# A nanobody against a Roadblock/LC7 domain protein

How does a binder hold a surface where greasy side chains, acidic groups and exposed backbone lie side by side? That is the problem posed by this site on a Roadblock/LC7 domain protein from Candidatus Lokiarchaeota, where a helix, strands and loops meet. All structures and effects on binding here are a model's predictions, not measurements.

Target: MSSKEELAPKLESIMSEISVCEGLVLAKNNGDVLIGQTLTEMDHNSIAKSVSKMFKTKIDALNKGNLLEMTLGMDEGFLIAVKNNDLMVLGFLGPDGRSSVGLLLRQLKNIMK

Starting nanobody: QVQLQESGGGLVEAGGSLRLSCLGSGLASRFSAVGWFRQAPGKEREFVASIYLKNDRTNYADSVKGRFTISRDNAKNTVYLQMSSLKPEDTAVYYCAGSSFSRPTVWGQGTQVTVSS

Predicted starting complex, target first:
């Protein structure tokens, strides 16, 4: 609750600063959505549940521990996701967003510290 | 309480133009973004265009890029969808929606656009 209220203005700021950002979703690590805004129609709950499952994937042979962040390039855009102990945040970029991937990742990591 | 009211729909010949309006009391103070969506009979509702109210950043579905323009007039609490070069495929009920991170999405009642061939 307080994390949601604290993070909402920060998410709003990220949306205003990154012109190609199509949306942001804040969720619990189990995929339960807390808040979200997307400029296109998306099923926030379904997406958050899928990303939650991806974060549970382990690559034990690397011996690097757990996934903390992901950047996924897709046919029609990009998904950037960052988690901490309690929450995960998802950001969406359209197909023209390649040059903003690094910036969005940094901004999401900043608010998740 | 904010309600959104669409207007400007109607019947138009292919190649014609219409301008839709979305009026909402306190629109820019309650929402960070306003979008237009449409639903044709037997189809799912689809995204058309959106405008981010802090900086006027816009986003468009590929099917309408170059033909539709979203804009706003804060003094009138209104967001517009200027539709040009209309095609029969654009026939649908058009809805406006207001969103923010702090509040649930608010939907209007819809306005019918019918494009005859």
């Amino acid at each position: 609750m307080s994390s949601k209220e604290e993070l909402a203005p920060k998410l709003e700021s990220i949306m205003s600063e990154i012109s190609v950002c199509e949306g942001l979703v804040l969720a619990k690590n189990n995929g339960d959505v807390l808040i979200g805004q997307t400029l296109t129609e998306m099923d926030h709950n379904s997406i958050a549940k899928s990303v939650s499952k991806m974060f549970k994937t382990k690559i034990d042979a690397l011996n690097k521990g757990n996934l903390l962040e992901m950047t996924l390039g897709m046919d029609e855009g990009f998904l950037i996701a960052v988690k901490n102990n309690d929450l995960m945040v998802l950001g969406f970029l359209g197909p023209d967003g390649r040059s903003s991937v690094g910036l969005l990742l940094r901004q999401l990591k900043n608010i998740m510290k | 309480q904010v309600q959104l009211q669409e207007s400007g729909g109607g019947l138009v010949e292919a190649g014609g133009s219409l301008r839709l309006s979305c009026l909402g009391s306190g629109l820019a103070s309650r929402f960070s973004a306003v979008g237009w969506f449409r639903q044709a009979p037997g189809k799912e509702r689809e995204f058309v265009a959106s405008i981010y109210l802090k900086n006027d950043r816009t986003n468009y579905a590929d099917s309408v890029k170059g033909r539709f323009t979203i804009s706003r007039d804060n003094a009138k609490n209104t967001v517009y969808l200027q539709m040009s070069s209309l095609k029969p495929e654009d026939t649908a009920v058009y809805y406006c929606a207001g969103s923010s991170f702090s509040r649930p999405t608010v939907w209007g009642q819809g306005t019918q656009v019918t494009v005859s061939s």

Numbering runs sequentially along each chain, without an antibody scheme. Every replacement is in the nanobody, and each mutant is built from and compared with the baseline, the best design so far.

## The CDR loops across the site

Problem: Tell me plainly, are Ser50→Leu and Phe101→Ile together predicted to help or harm binding?

Solution: They harm it. In the baseline, Ser50 in CDR2 hydrogen-bonds to the backbone of target Leu39, while Phe101 in CDR3 nestles among target Leu11, Met15, Leu24, Ile35 and their neighbours. The mutant loses both a hydroxyl and a broad ring, and the model cannot place it reliably. Either loss could be responsible.

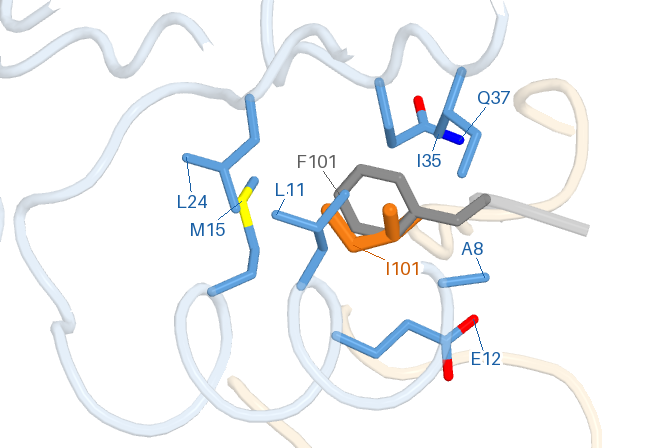
Phe101→Ile near target Leu11, Met15 and Leu24, with the old side chain gray, the new one orange and target residues blue. Here and below, any dashes link polar atoms that lie close in one sampled model; the text follows the consensus of the predictions, so the two can differ.

Problem: Would the Tyr52→Phe mutant be expected to bind better or worse than the baseline?

Solution: Worse. Tyr52 in CDR2 rests on Met15 and Ser16 of the target helix and hydrogen-bonds to both the side chain and backbone of Glu12. Phenylalanine keeps the ring, yet the mutant's position becomes uncertain, suggesting that the hydroxyl matters.

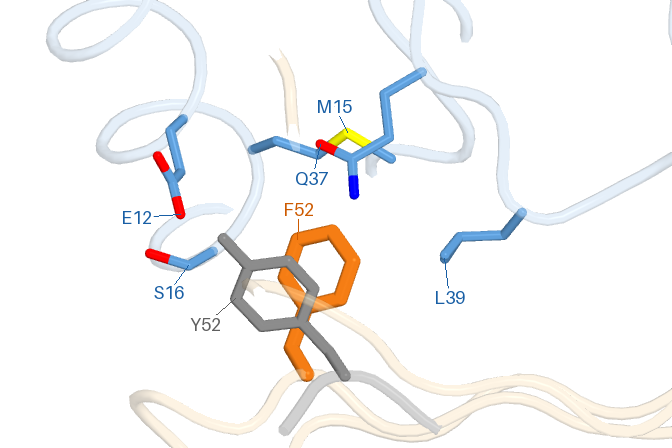
Tyr52→Phe beside target Glu12, Met15 and Ser16.

Problem: Can you tell me whether predicted binding gets worse or better with Arg57→Lys and Ser100→Ala?

Solution: Worse, most likely. Arg57 in CDR2 hydrogen-bonds to the backbone of target Ser19 and lies against Leu39, while Ser100 in CDR3 only grazes target Gln37. No dependable complex emerges. Lysine keeps the charge but lacks arginine's flat, hydrogen-bonding head, which may matter, though neither replacement is tested alone.

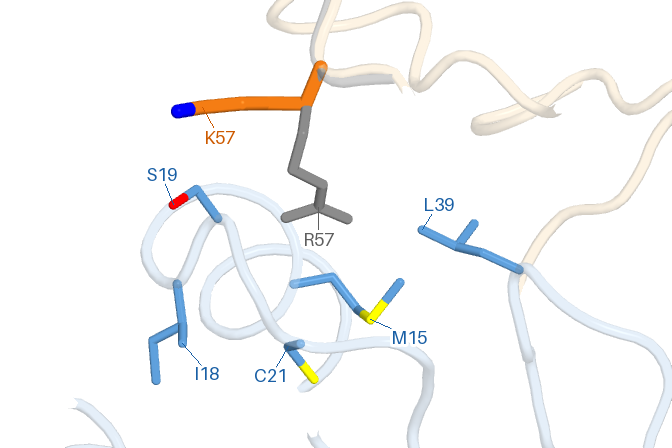
Arg57→Lys, overlaid on the baseline pose, near target Ser19 and Leu39.

Problem: Do Ala33→Trp and Lys54→Leu make this a weaker binder in the model?

Solution: Yes, weaker. Ala33 in CDR1 lightly touches target Gln37 and Leu39, and Lys54 in CDR2 brushes target Glu12. The mutant has no convincing docked position. Tryptophan may be too large, or the positive charge may be missed, but such faint contacts do not settle it.

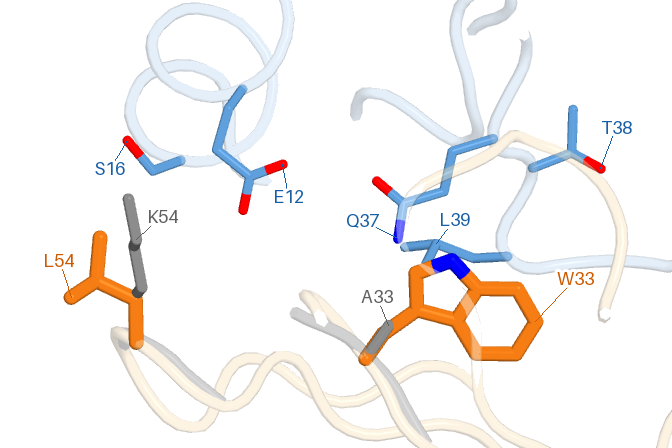
Ala33→Trp and Lys54→Leu, overlaid on the baseline pose, near target Glu12, Gln37 and Leu39.

Problem: Plainly put, does Phe101→Pro help or harm modelled binding?

Solution: It harms it. The phenylalanine ring spans the hydrophobic patch between the target's helix and strands. Proline is much shorter and restricts the CDR3 backbone, either of which could explain why the mutant finds no clear placement.

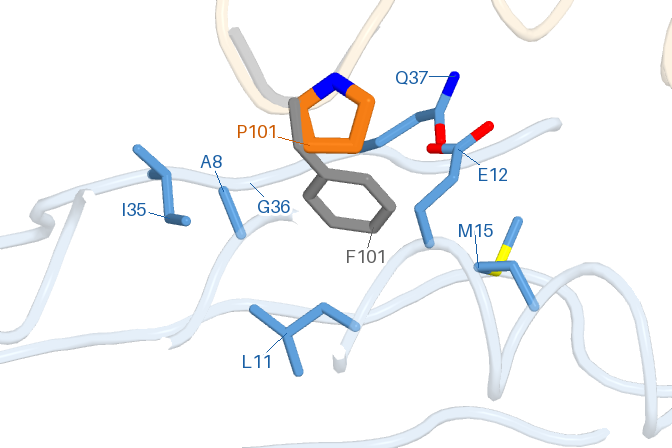
Phe101→Pro, overlaid on the baseline pose, near target Leu11, Met15 and Ile35.

Problem: Should the mutant with Lys54→Asn and Phe101→Asn bind better or worse, as computed?

Solution: Worse than the baseline. It gives up a charge near target Glu12 and offers a small polar amide to the greasy Leu11, Met15 and Leu24, and its binding mode is unresolved. The lost ring is a plausible cause, although the two effects cannot be separated.

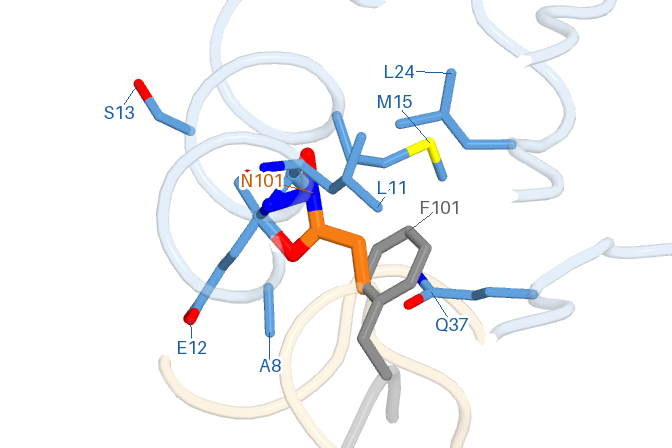
Phe101→Asn near target Leu11, Met15 and Leu24.

## Along the target helix

Problem: Can you say whether predicted binding gets worse or better with Asn55→His?

Solution: Better, most likely. Asn55 in CDR2 hydrogen-bonds to the backbone of target Ser16. Histidine bonds to the backbone of Met15 instead and packs against Ser16 and Ser19, so a flat, polar ring seems to suit the helix's end.

Nearby, the nanobody's Tyr52 picks up a bond to the Ser16 backbone, and Arg57 trades its packing on Ser19 for a salt bridge with target Glu22. Framework Phe47 shifts contact from target Leu39 to Glu41. His55 joins the baseline.

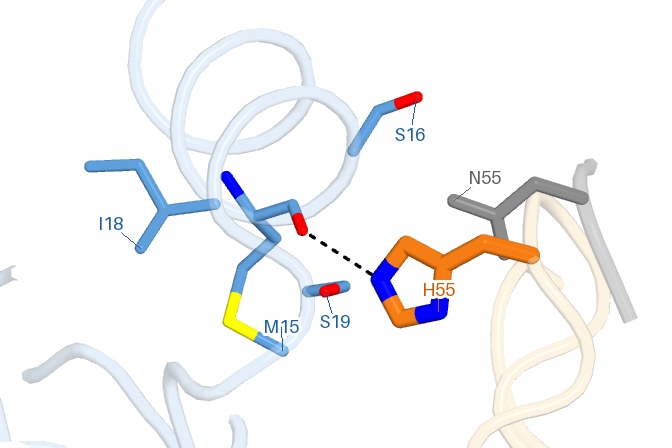
Asn55→His beside target Met15, Ser16 and Ser19.

Problem: Does His55→Val weaken predicted binding?

Solution: Yes, greatly, and the model can no longer seat the nanobody with confidence. Valine's side chain cannot hydrogen-bond to the target backbone, as both asparagine and histidine do, so this position probably needs a polar group.

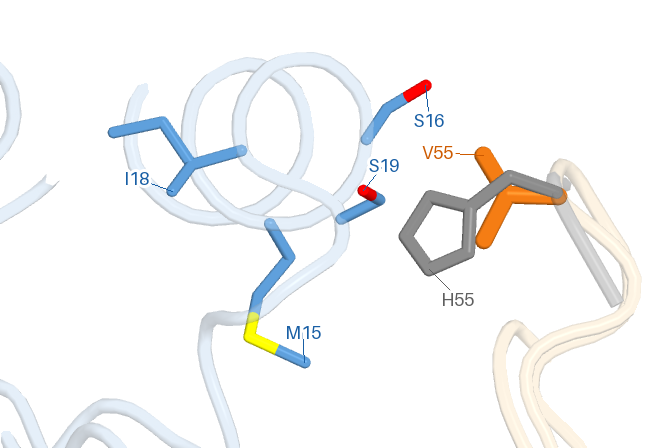
His55→Val, overlaid on the baseline pose, near target Met15, Ser16 and Ser19.

Problem: Tell me, is Ser102→Asp predicted to help or harm binding?

Solution: It harms it. This CDR3 position skims target Ala8 both before and after, but neighbouring Phe101 loses the backbone hydrogen bond it makes to target Glu12 in the current baseline. The added negative charge may sit poorly near that glutamate and nudge the loop.

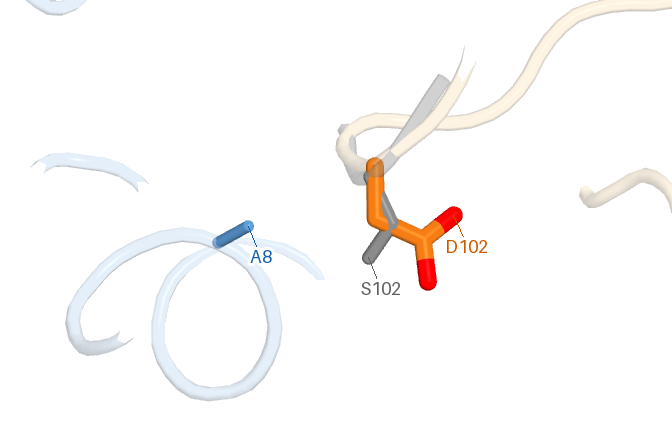
Ser102→Asp beside target Ala8.

## CDR2 and the target's loops

Problem: Would Arg57→Tyr with Ser100→Asp be expected to bind better or worse than the baseline?

Solution: Far worse. By now Arg57 bonds to the backbone of target Ser19, leans on Val20 and forms salt bridges with Glu22 and Asp96, while Ser100 lies just within reach of target Glu12 and Gln37. The mutant yields no trustworthy pose. Removing a positive charge and adding a negative one plausibly both hurt on this acidic surface.

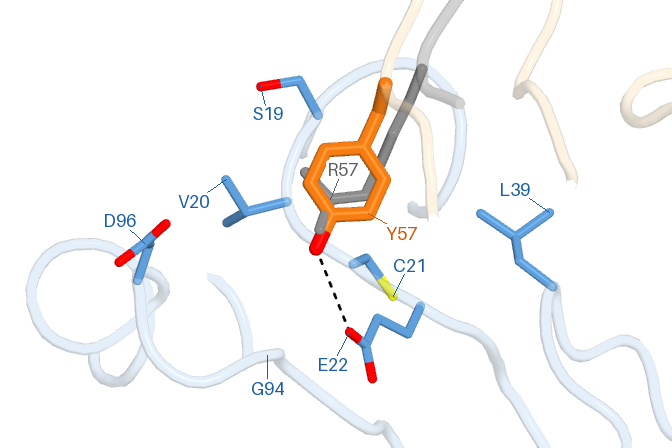
Arg57→Tyr near target Ser19, Val20, Glu22 and Asp96.

Problem: Can you tell me how modelled binding changes with Ser50→Ile?

Solution: It most likely gets much worse, with no settled placement on the target. Isoleucine cannot reproduce serine's hydrogen bond to the backbone of target Leu39, and its branched bulk may crowd that loop.

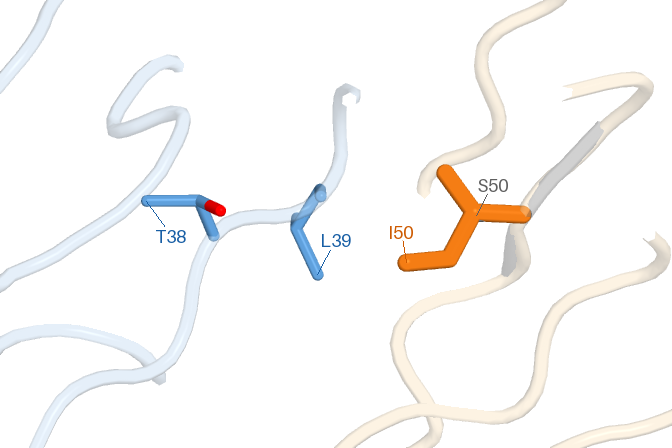
Ser50→Ile, overlaid on the baseline pose, near target Thr38 and Leu39.

Problem: Does Ser50→Leu, on its own, make a weaker binder in the prediction?

Solution: Yes, much weaker, and the docking is again uncertain. Leucine branches farther from the backbone than isoleucine but likewise lacks the hydroxyl. Although target Leu39 is hydrophobic, position 50 apparently needs to be small or polar to meet its backbone.

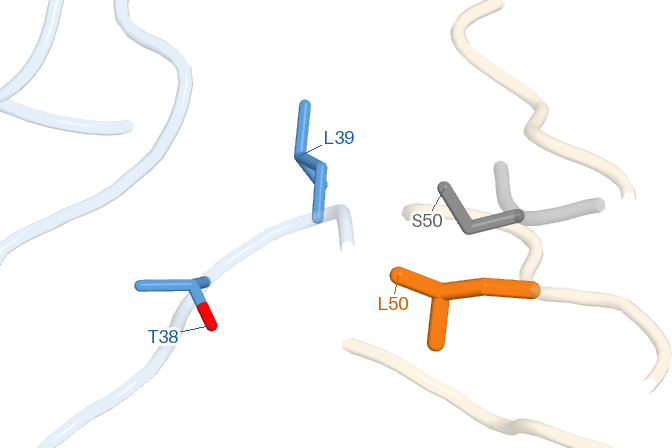
Ser50→Leu near target Thr38 and Leu39.

Problem: Put simply, does Arg57→His help or harm computed binding?

Solution: It harms it. Histidine keeps the bond to the backbone of target Ser19 and packs on Ser19 and Val20, but being shorter and mostly neutral, it forms neither salt bridge. The nanobody's Ser32, Ser50 and Tyr52 also lose hydrogen bonds, to target Glu12 and the Leu39 and Ser16 backbones respectively. New packing on Leu39 by nanobody Ala33, Phe47 and Ser50 apparently does not compensate.

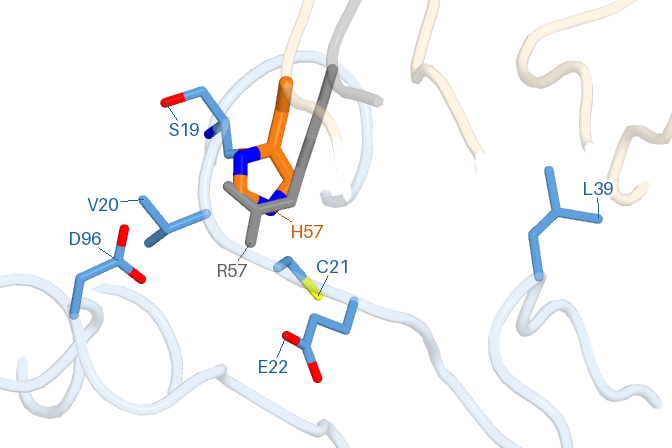
Arg57→His near target Ser19, Val20, Glu22 and Asp96.

Problem: Would the Asn59→Met mutant be predicted to bind better or worse?

Solution: Better than the baseline. Asn59 in CDR2 lies against target Leu39 and Thr40. Methionine keeps those contacts and also reaches Glu22, and its flexible, nonpolar chain probably makes a better neighbour for leucine. The nanobody's Arg57 gains a bond to the backbone of target Val20 while giving up its salt bridge with Asp96. Met59 is carried forward.

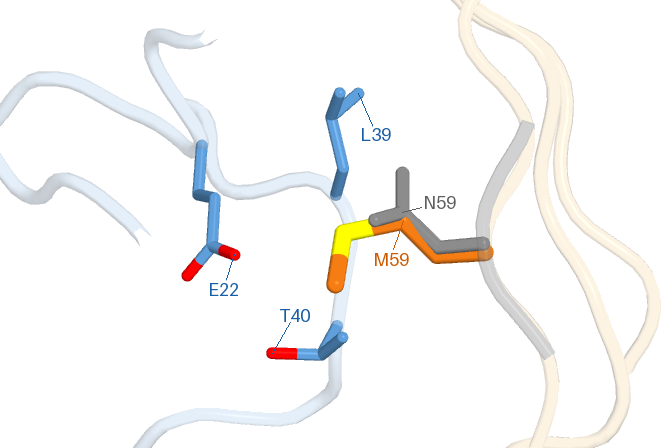
Asn59→Met beside target Glu22, Leu39 and Thr40.

## Between helix and strands

Problem: Can you say whether predicted binding gets worse or better with Lys54→Pro and Phe101→Tyr?

Solution: Better, most likely. Lys54 packs against target Ser16 in this baseline, whereas proline hardly meets it, though it may stiffen CDR2. Tyr101 keeps all of phenylalanine's packing and its backbone bond to target Glu12, and adds hydrogen bonds to the backbones of Leu24 and Gln37. A hydroxyl finding partners within the patch is an appealing explanation, but the gain belongs to the pair. Both enter the baseline.

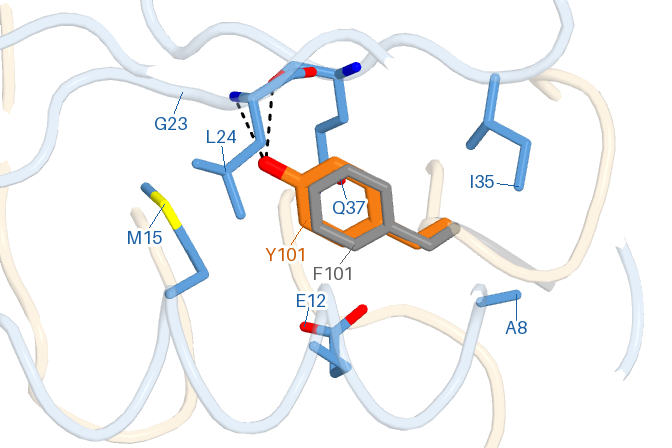
Phe101→Tyr among target Glu12, Met15, Leu24 and Gln37.

Problem: Does Tyr101→Trp make a weaker binder, according to the model?

Solution: Yes, far weaker, with no reliable fit to the target. Tryptophan is still aromatic, but its wider double ring may not fit among target Leu11, Met15 and Leu24, and it lacks the hydroxyl that reaches the strand backbone.

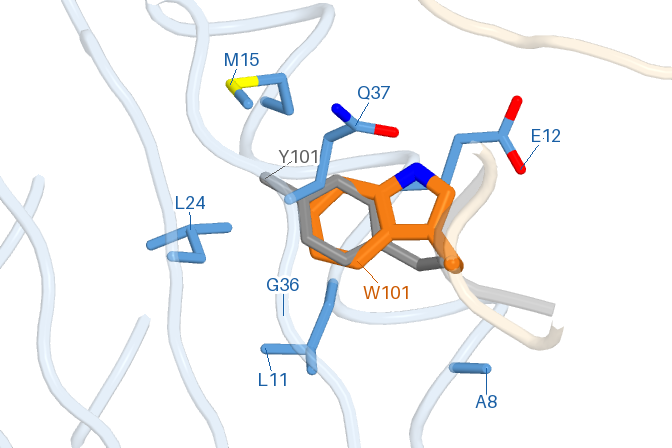
Tyr101→Trp near target Leu11, Met15, Leu24 and Gln37.

## What the target wants

The best design carries Lys54→Pro, Asn55→His, Asn59→Met and Phe101→Tyr. It is predicted to bind far better than the starting nanobody, and its interface is modelled with confidence.

Final nanobody: QVQLQESGGGLVEAGGSLRLSCLGSGLASRFSAVGWFRQAPGKEREFVASIYLPHDRTMYADSVKGRFTISRDNAKNTVYLQMSSLKPEDTAVYYCAGSSYSRPTVWGQGTQVTVSS

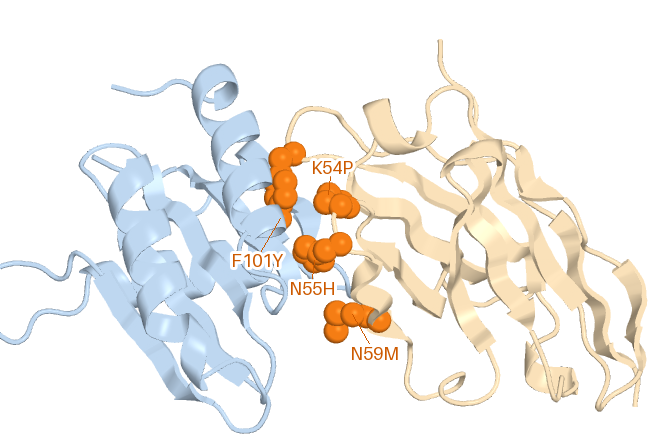
The whole final complex, with the target pale blue, the nanobody pale orange and side chains that differ from the start as orange spheres.

The predictions favor a single six-membered aromatic ring at nanobody position 101, filling the patch around target Leu11, Met15, Leu24 and Ile35. Tyrosine, accompanied by Pro54, does best. They also favor CDR2 side chains that hydrogen-bond to target backbone: a small serine at 50, tyrosine at 52, histidine at 55 and a long, positive arginine at 57, which also pairs with target Glu22.

Methionine is preferred at 59, against the target's Leu39 loop. Nanobody Phe47 packs on that same loop, and Ser32 and Ser99 bond to target Gln37, though these three are never varied.

The predictions argue against swapping the hydrogen-bonding side chains at 50, 52 or 55 for nonpolar ones, shortening Arg57, putting a much smaller or larger residue at 101, or adding acidic residues to CDR3 near target Glu12.